Side-chain replacements in a minibinder against a ribonuclease P protein

The target was the ribonuclease P protein component of Leuconostoc mesenteroides subsp. mesenteroides.

Target sequence: MRKTFRIKKPEEFQHVFNKHRSVANKYFIVYQMDKPEQKHFRVGLSVSKKVGKAHERVWVKRRIRQSLLELKPELPQELDLLVIARPAAAHRSQKFLKNQMIHVLKLAKILKEENE

Starting binder sequence: DDELEEALEEVAKELGLKIKIRMGGDDKEPGLVLYVERKGPNEFDVRTTLNGKILALYKRFPKPNASPYEVARDILEIMLEIFELFKAYQ

Structure prediction before any mutation:
């Protein structure tokens, strides 16, 4: 089974922007919001228009969704996540983008680092 | 961080941004203000306010060998990327 939960309403996106910390690497900007009692994490995706035309942005979104689905067992469920793909994410393989997603999620302390 | 402040002002001018640059301070300054605070050798807390209200808030970890100009451009570009998304959800 693969389903991602999405932040769909404009006011939910604005709420995340106004109140919450974010972390960036070269490829992604990630906002997080703790959601106590939420059963499943929710994710909003946005792709910079500088990535390319509509179909190119859709392909990047699909790659991000796949990466998050593969990471789902390791993600906290009481979390809203907004992922923004930066222009550098254009024309990158699934494997590359997944690795960069892992990197930024570790910087954000959403994924665990084992070497403390 | 004089070099980073100088680079931020240069890049803001290049991008046509009328934004005040502060390397610290409180959030009560009127107008559009970018606050950049170094938290470690390669770690910055960044926020942008408009009349004290936060419009963008993020943390950036640049590569250790990034120049002040490269760091400044990345900081301001991330801010603009957040603004574009914020406008899309107004």
């Amino acid at each position: 089974m693969r389903k991602t939960f999405r932040i769909k309403k404009p006011e939910e996106f604005q709420h995340v922007f106004n109140k919450h910390r974010s972390v960036a690497n070269k490829y992604f900007i990630v906002y997080q919001m703790d959601k106590p009692e939420q059963k499943h994490f929710r994710v909003g995706l946005s792709v910079s228009k500088k990535v390319g035309k509509a179909h190119e942005r859709v392909w990047v979104k699909r790659r991000i969704r796949q990466s998050l689905l593969e990471l789902k067992p390791e993600l906290p469920q009481e979390l809203d996540l907004l992922v923004i793909a930066r222009p550098a994410a254009a024309h990158r393989s699934q494997k590359f983008l997944k690795n960069q997603m892992i990197h930024v999620l570790k910087l954000a302390k959403i994924l665990k680092e084992e070497n403390e | 961080d004089d070099e980073l402040e100088e680079a931020l002002e240069e890049v803001a001018k290049e991008l046509g941004l009328k934004i005040k640059i502060r390397m610290g301070g409180d959030d009560k300054e009127p107008g559009l203000v970018l606050y950049v605070e170094r938290k470690g050798p390669n770690e910055f807390d960044v926020r942008t306010t408009l009349n004290g209200k936060i419009l963008a808030l993020y943390k950036r970890f640049p590569k250790p060998n990034a120049s002040p100009y490269e760091v400044a451009r990345d900081i301001l570009e991330i801010m603009l990327e957040i603004f574009e998304l914020f406008k899309a959800y107004q």

Every structure and every change in binding described here was computed, and none was measured.

We begin with Lys59Leu, in strand 4 of the starting binder, our initial template. Lys59 made backbone hydrogen bonds with target Ser22 and Ala24. The prediction was that this variant might well bind about as tightly as the template, which stayed unchanged. Leucine only grazed target Ala24, and binder Arg60 and Phe61 lost some packing. The contacts did not explain why this cost so little.

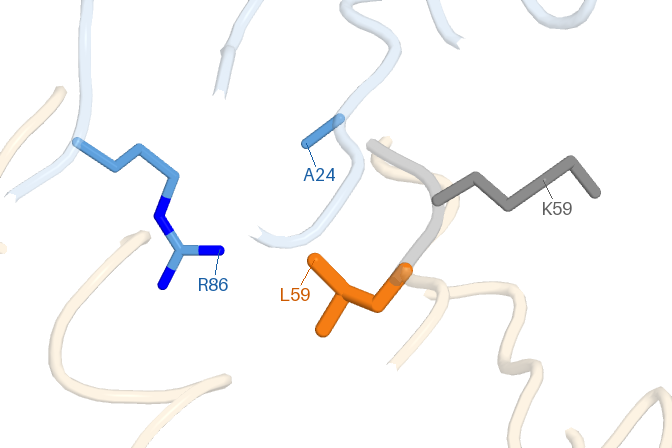
Lys59Leu overlaid near target Ala24 and Arg86, with the old side chain gray, the new one orange and target residues blue. Only one of the repeated predictions is pictured each time, with dashes for its possible hydrogen bonds; a bond that most other predictions lack is treated as absent in the text.

Leu57Ile changed a residue on the same strand whose backbone hydrogen-bonded to target Ser22. The modelled interaction lost strength against the template. No reliable pose emerged, so we can only suspect that branching next to the backbone was awkward here.

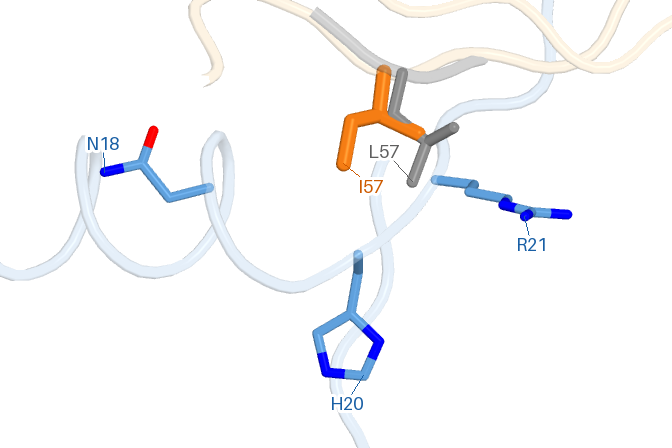
Leu57Ile beside target Asn18, His20 and Arg21.

In helix 2 of the binder, Asp74Val replaced an acid that formed a salt bridge with target Arg86. It was predicted to be highly unfavorable for binding. The complex could not be modelled with confidence, but valine cannot pair with a charge, making the lost bridge a likely cause.

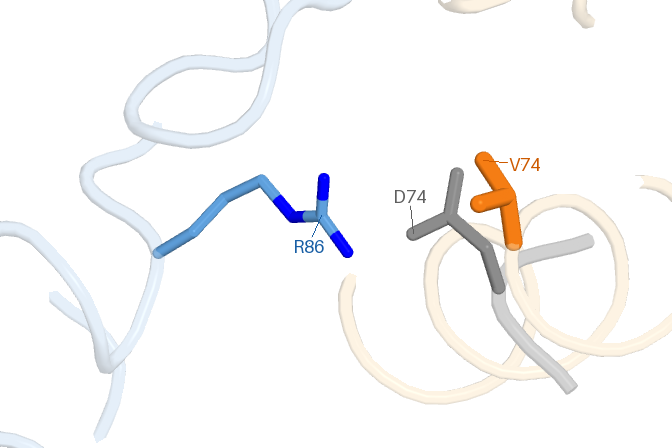
Asp74Val beside target Arg86.

Leu57Phe returned to the leucine whose backbone bonded to target Ser22. Predicted affinity went up, and this variant became the template. Phenylalanine kept the bond and rested against target His20, while binder Lys59 gained contact with target Val23. The added packing may have accounted for the gain.

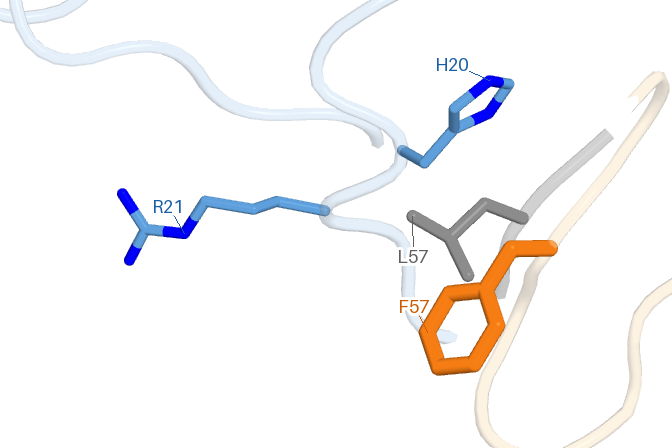
Leu57Phe beside target His20 and Arg21.

Ile82Tyr altered a helix 2 residue that lay against target Phe17. By the calculation, this variant might well bind far less tightly than the template. Its placement was uncertain, but a larger ring with a polar hydroxyl plausibly did not fit this hydrophobic patch.

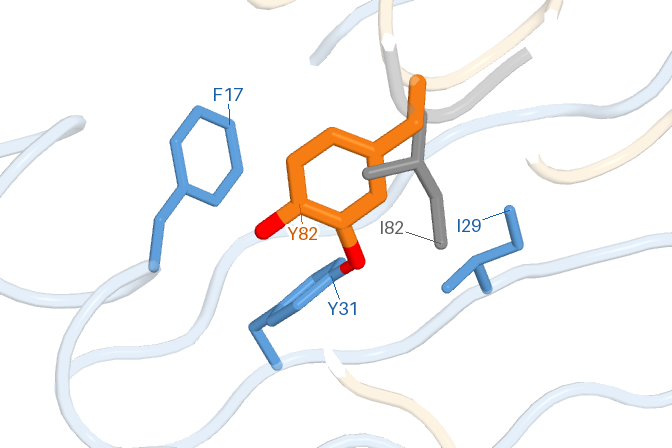
Ile82Tyr among target Phe17, Ile29 and Tyr31.

Next door, Glu81Trp replaced the binder's other salt-bridge partner for target Arg86. The computed interaction lost a great deal of strength. There was no trustworthy pose to inspect, and the missing charge, the bulky indole or both could have been responsible.

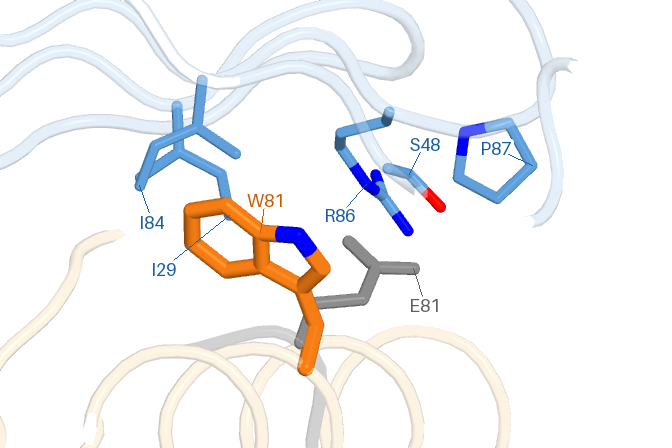
Glu81Trp laid onto the template's pose, near target Ile29, Ile84, Arg86 and Pro87.

Back on strand 4, Ile54Lys changed a side chain that packed against target His20. It was predicted to be unfavorable for binding. Lysine merely brushed target Asn18, and binder Phe57 traded target His20 for Arg21. That arginine gained a salt bridge to binder Asp45 but also came near the like charge of binder Lys59. Losing the packing around target His20 probably mattered more than the new bridge.

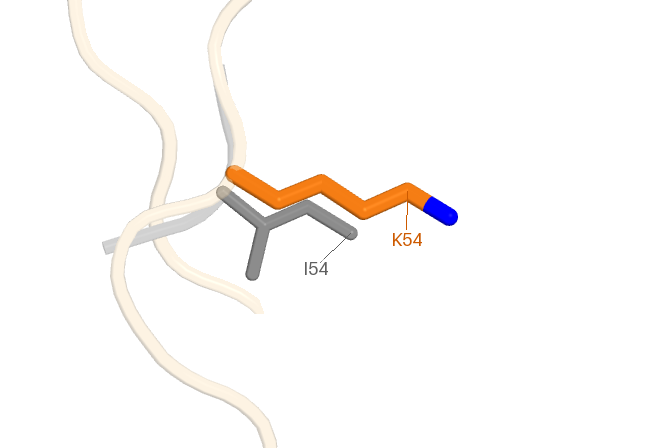
Ile54Lys, with the old binder laid onto the new pose.

Tyr58Gln replaced a strand 4 ring that leaned on target Ser22. Computed affinity went down. Glutamine hardly reached that serine, and although binder Arg60 gained a hydrogen bond to target Ala24, binder Lys59 lost its own. Packing against target Val23 and Asn25 also fell away, suggesting that the tyrosine had helped seat the strand.

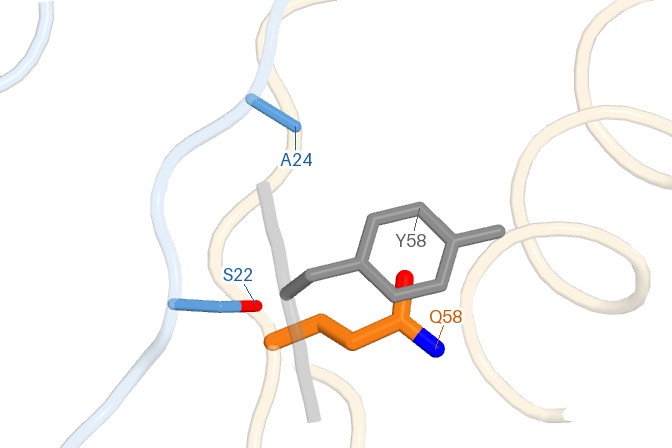
Tyr58Gln beside target Ser22 and Ala24.

Ile54Val took one carbon from the isoleucine that touched target His20. This variant, the prediction said, might well bind less tightly than the template. Valine made no lasting contact, and binder Phe57 also let go of the histidine. Hydrophobic character alone was apparently not enough at this position.

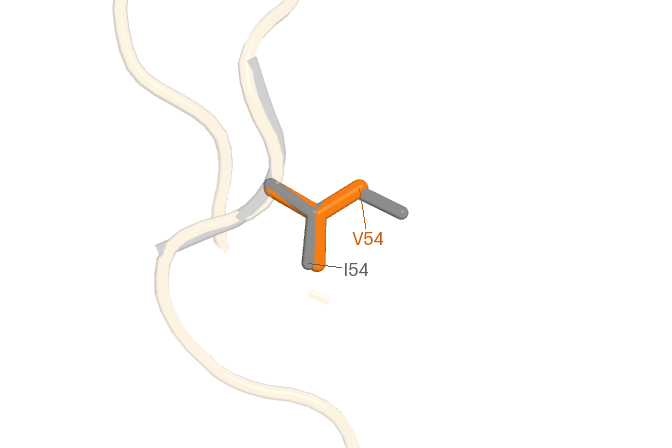
Ile54Val, with the old binder superimposed on the new pose.

Leu85Ala shortened a helix 2 residue in contact with target Ile84. The modelled interaction gained strength, and the replacement joined Phe57 in the template. Alanine touched both Phe17 and Ile84 of the target. Binder Asp45 and Phe57 engaged target Arg21, and Phe57 paired backbones with target Ser22, although the packing against target His20 was lost. The smaller side chain may have let the helix settle differently, shifting the strand with it.

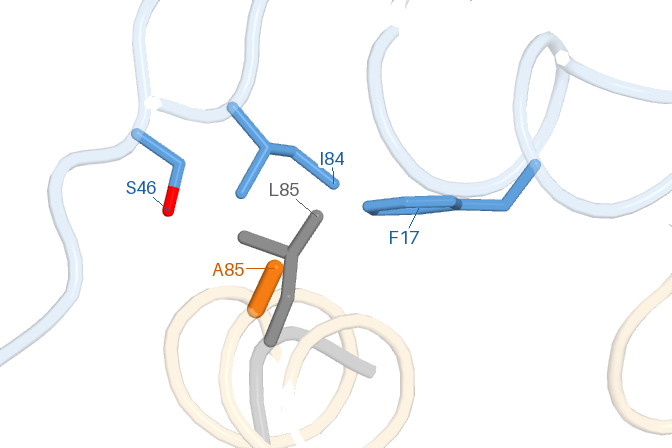
Leu85Ala among target Phe17, Ser46 and Ile84.

Arg60Gln replaced a strand 4 arginine that packed against target Ala24 and Asn25 but lay near the like charge of target Arg86. It was computed to be unfavorable for binding. Glutamine held no steady contact, though binder Phe61 gained one with target Val23. Relief from repulsion seemingly did not repay the lost packing.

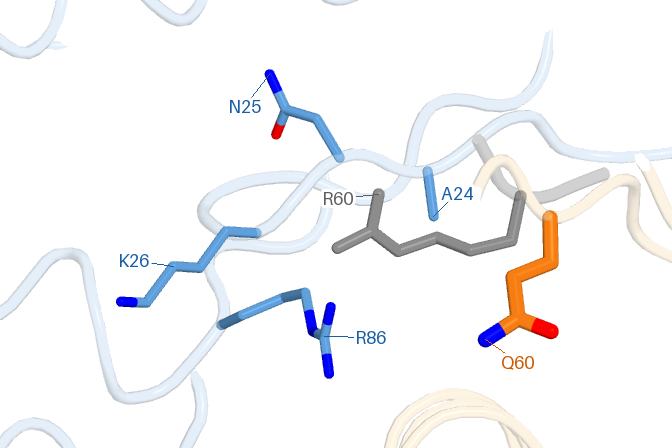
Arg60Gln near target Ala24, Asn25, Lys26 and Arg86.

Phe57Ala removed the ring that now lay against target Arg21, at a position backbone-bonded to target Ser22. Predicted affinity rose, and this variant became the template. Alanine kept a hydrogen bond to that serine, and both it and binder Ile54 packed against target His20. Target Arg21 lost its bridge to binder Asp45, but also its closeness to binder Lys59. So a ring was unnecessary, and what both gains at position 57 shared, perhaps tellingly, was new contact with the histidine.

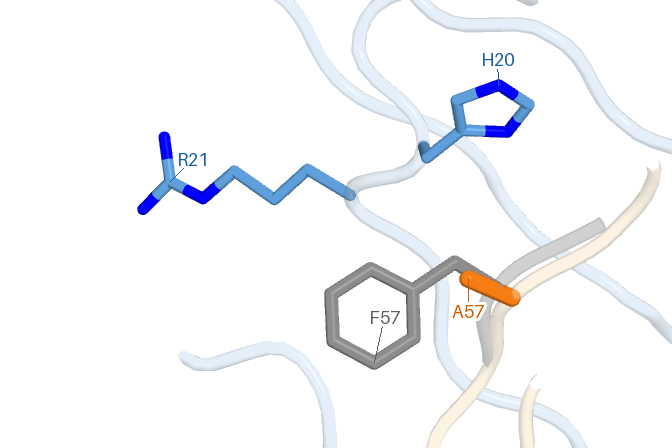
Phe57Ala beside target His20 and Arg21.

Ile54Phe put a ring in place of the isoleucine, which was again touching target His20. The prediction was that this variant might well bind far less tightly than the template. Phenylalanine lay against target Asn18 instead, and binder Ala57 lost the histidine too, while binder Gln90 gained a hydrogen bond to target Gln14. As with lysine and valine, the likely trouble was the loss of isoleucine's fit against the histidine.

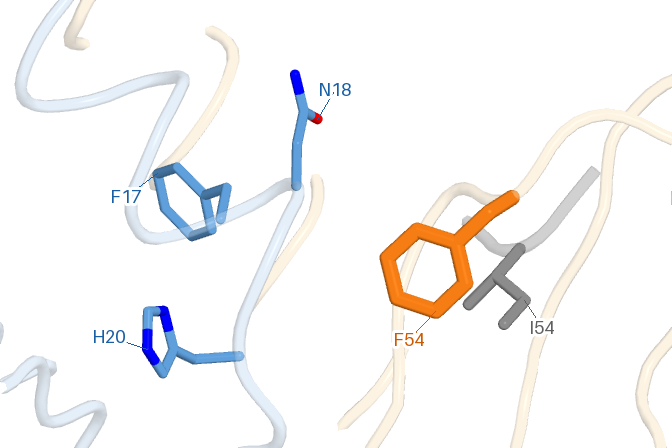
Ile54Phe near target Phe17, Asn18 and His20.

Arg60Gln was then made in the Ala57 template, where the arginine still touched target Ala24 and Asn25 and sat near target Arg86. The predicted interaction again lost strength. Glutamine only skimmed target Ala24, and new contacts to that alanine from binder Phe61 and Ile78 apparently could not compensate.

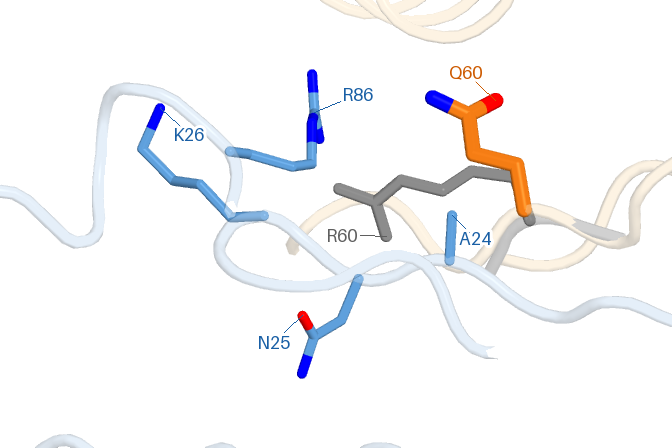
Arg60Gln with target Ala24, Asn25, Lys26 and Arg86.

Arg60Phe exchanged that same arginine, with the same contacts, for an aromatic residue. It was predicted to be favorable for binding and was carried into the template. The ring kept the packing against target Ala24 and Asn25. Binder Phe61 gained a backbone bond to that alanine, binder Ile78 packed against it, and binder Asp74 added a salt bridge to target Lys26, though binder Ala57 lost its bond to target Ser22. Set beside glutamine, this suggested that removing the positive charge helped provided the packing survived.

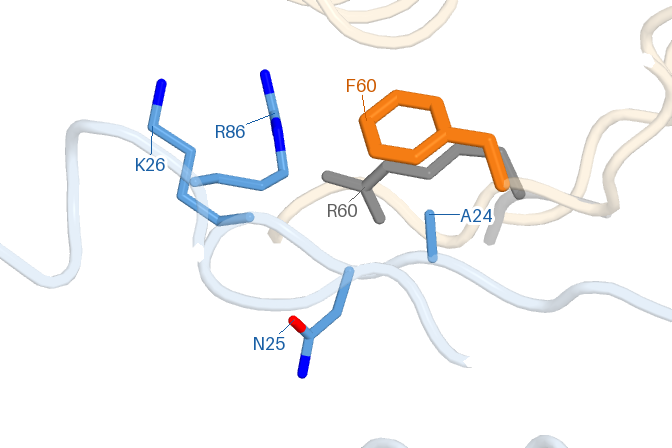
Arg60Phe near target Ala24, Asn25, Lys26 and Arg86.

Glu84Lys reversed the charge of a helix 2 residue that scarcely reached target Lys49. Predicted affinity held about steady, and the template kept its glutamate. Lysine made no persistent contact, so this position probably lay too far out for its charge to matter much.

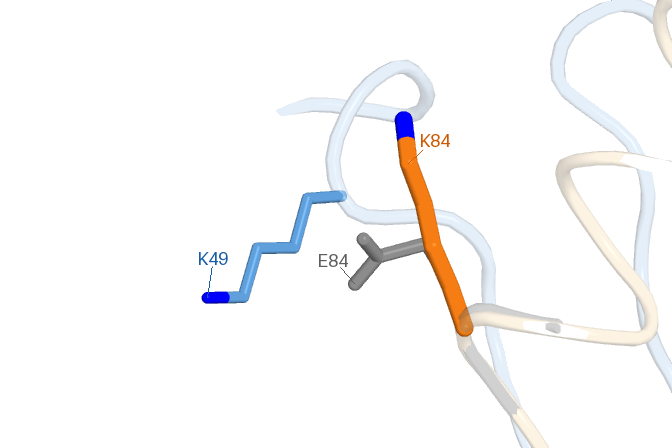
Glu84Lys near target Lys49.

Phe86Leu changed a helix 2 ring that rested on target Gln14 and Phe17. By the calculation, this variant might well bind about as tightly as the template, and it was not carried forward. Leucine kept only the contact with target Phe17, which may have been the more useful of the two.

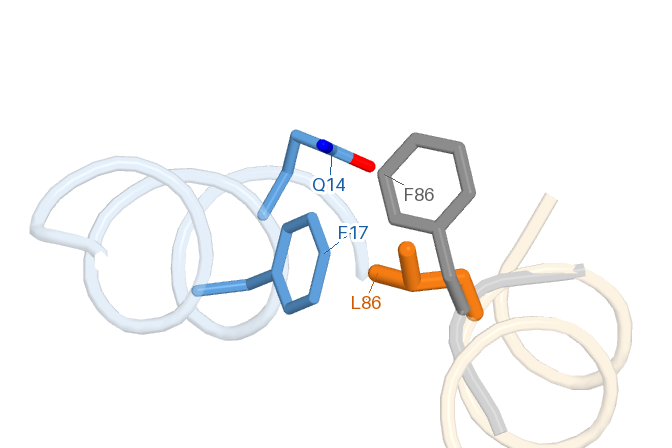
Phe86Leu beside target Gln14 and Phe17.

The best design overall carried Leu57Ala, Arg60Phe and Leu85Ala. Its interface was modelled with confidence, and its predicted binding was far better than that of the starting binder.

Final binder sequence: DDELEEALEEVAKELGLKIKIRMGGDDKEPGLVLYVERKGPNEFDVRTTLNGKILAAYKFFPKPNASPYEVARDILEIMLEIFEAFKAYQ

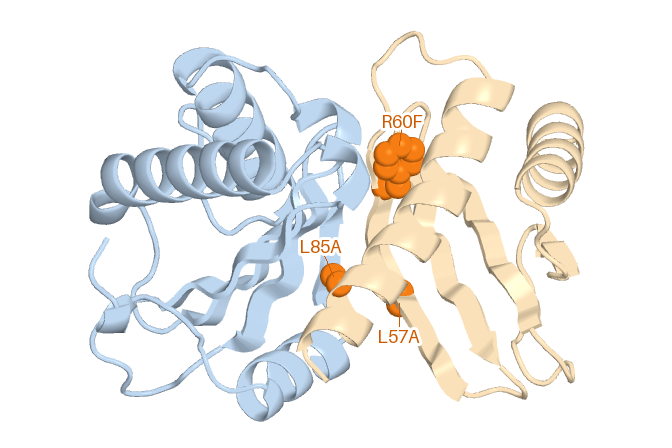
The whole final complex, with the target pale blue, the binder pale orange and the side chains that differ from the start as orange spheres.

So what did this target want? The predictions favored, first, a binder strand held by backbone hydrogen bonds from positions 59 and 61 to the target strand at Ser22 and Ala24. Along the binder strand, they favored isoleucine at 54 and alanine at 57 against target His20, tyrosine at 58 over target Ser22, and an uncharged ring at 60 on target Ala24 and Asn25. Binder Phe61, never varied, covered target Val23 and Leu107.

Second, they favored a binder helix with acids at 74 and 81 facing target Arg86, the former also reaching target Lys26. Its hydrophobic face did best with isoleucine at 82 against target Ile29 and Tyr31, alanine at 85 against target Ile84, and either phenylalanine or leucine at 86 against target Phe17. Binder Ile78 and Tyr89 extended that face but went untested, while positions 59 and 84 each tolerated the one replacement tried.

The things to avoid in the binder, by these predictions, were trading either bridging acid for a hydrophobic residue, placing tyrosine at 82 or isoleucine at 57, giving up packing for glutamine at 58 or 60, and exchanging Ile54 for a shorter, charged or aromatic side chain.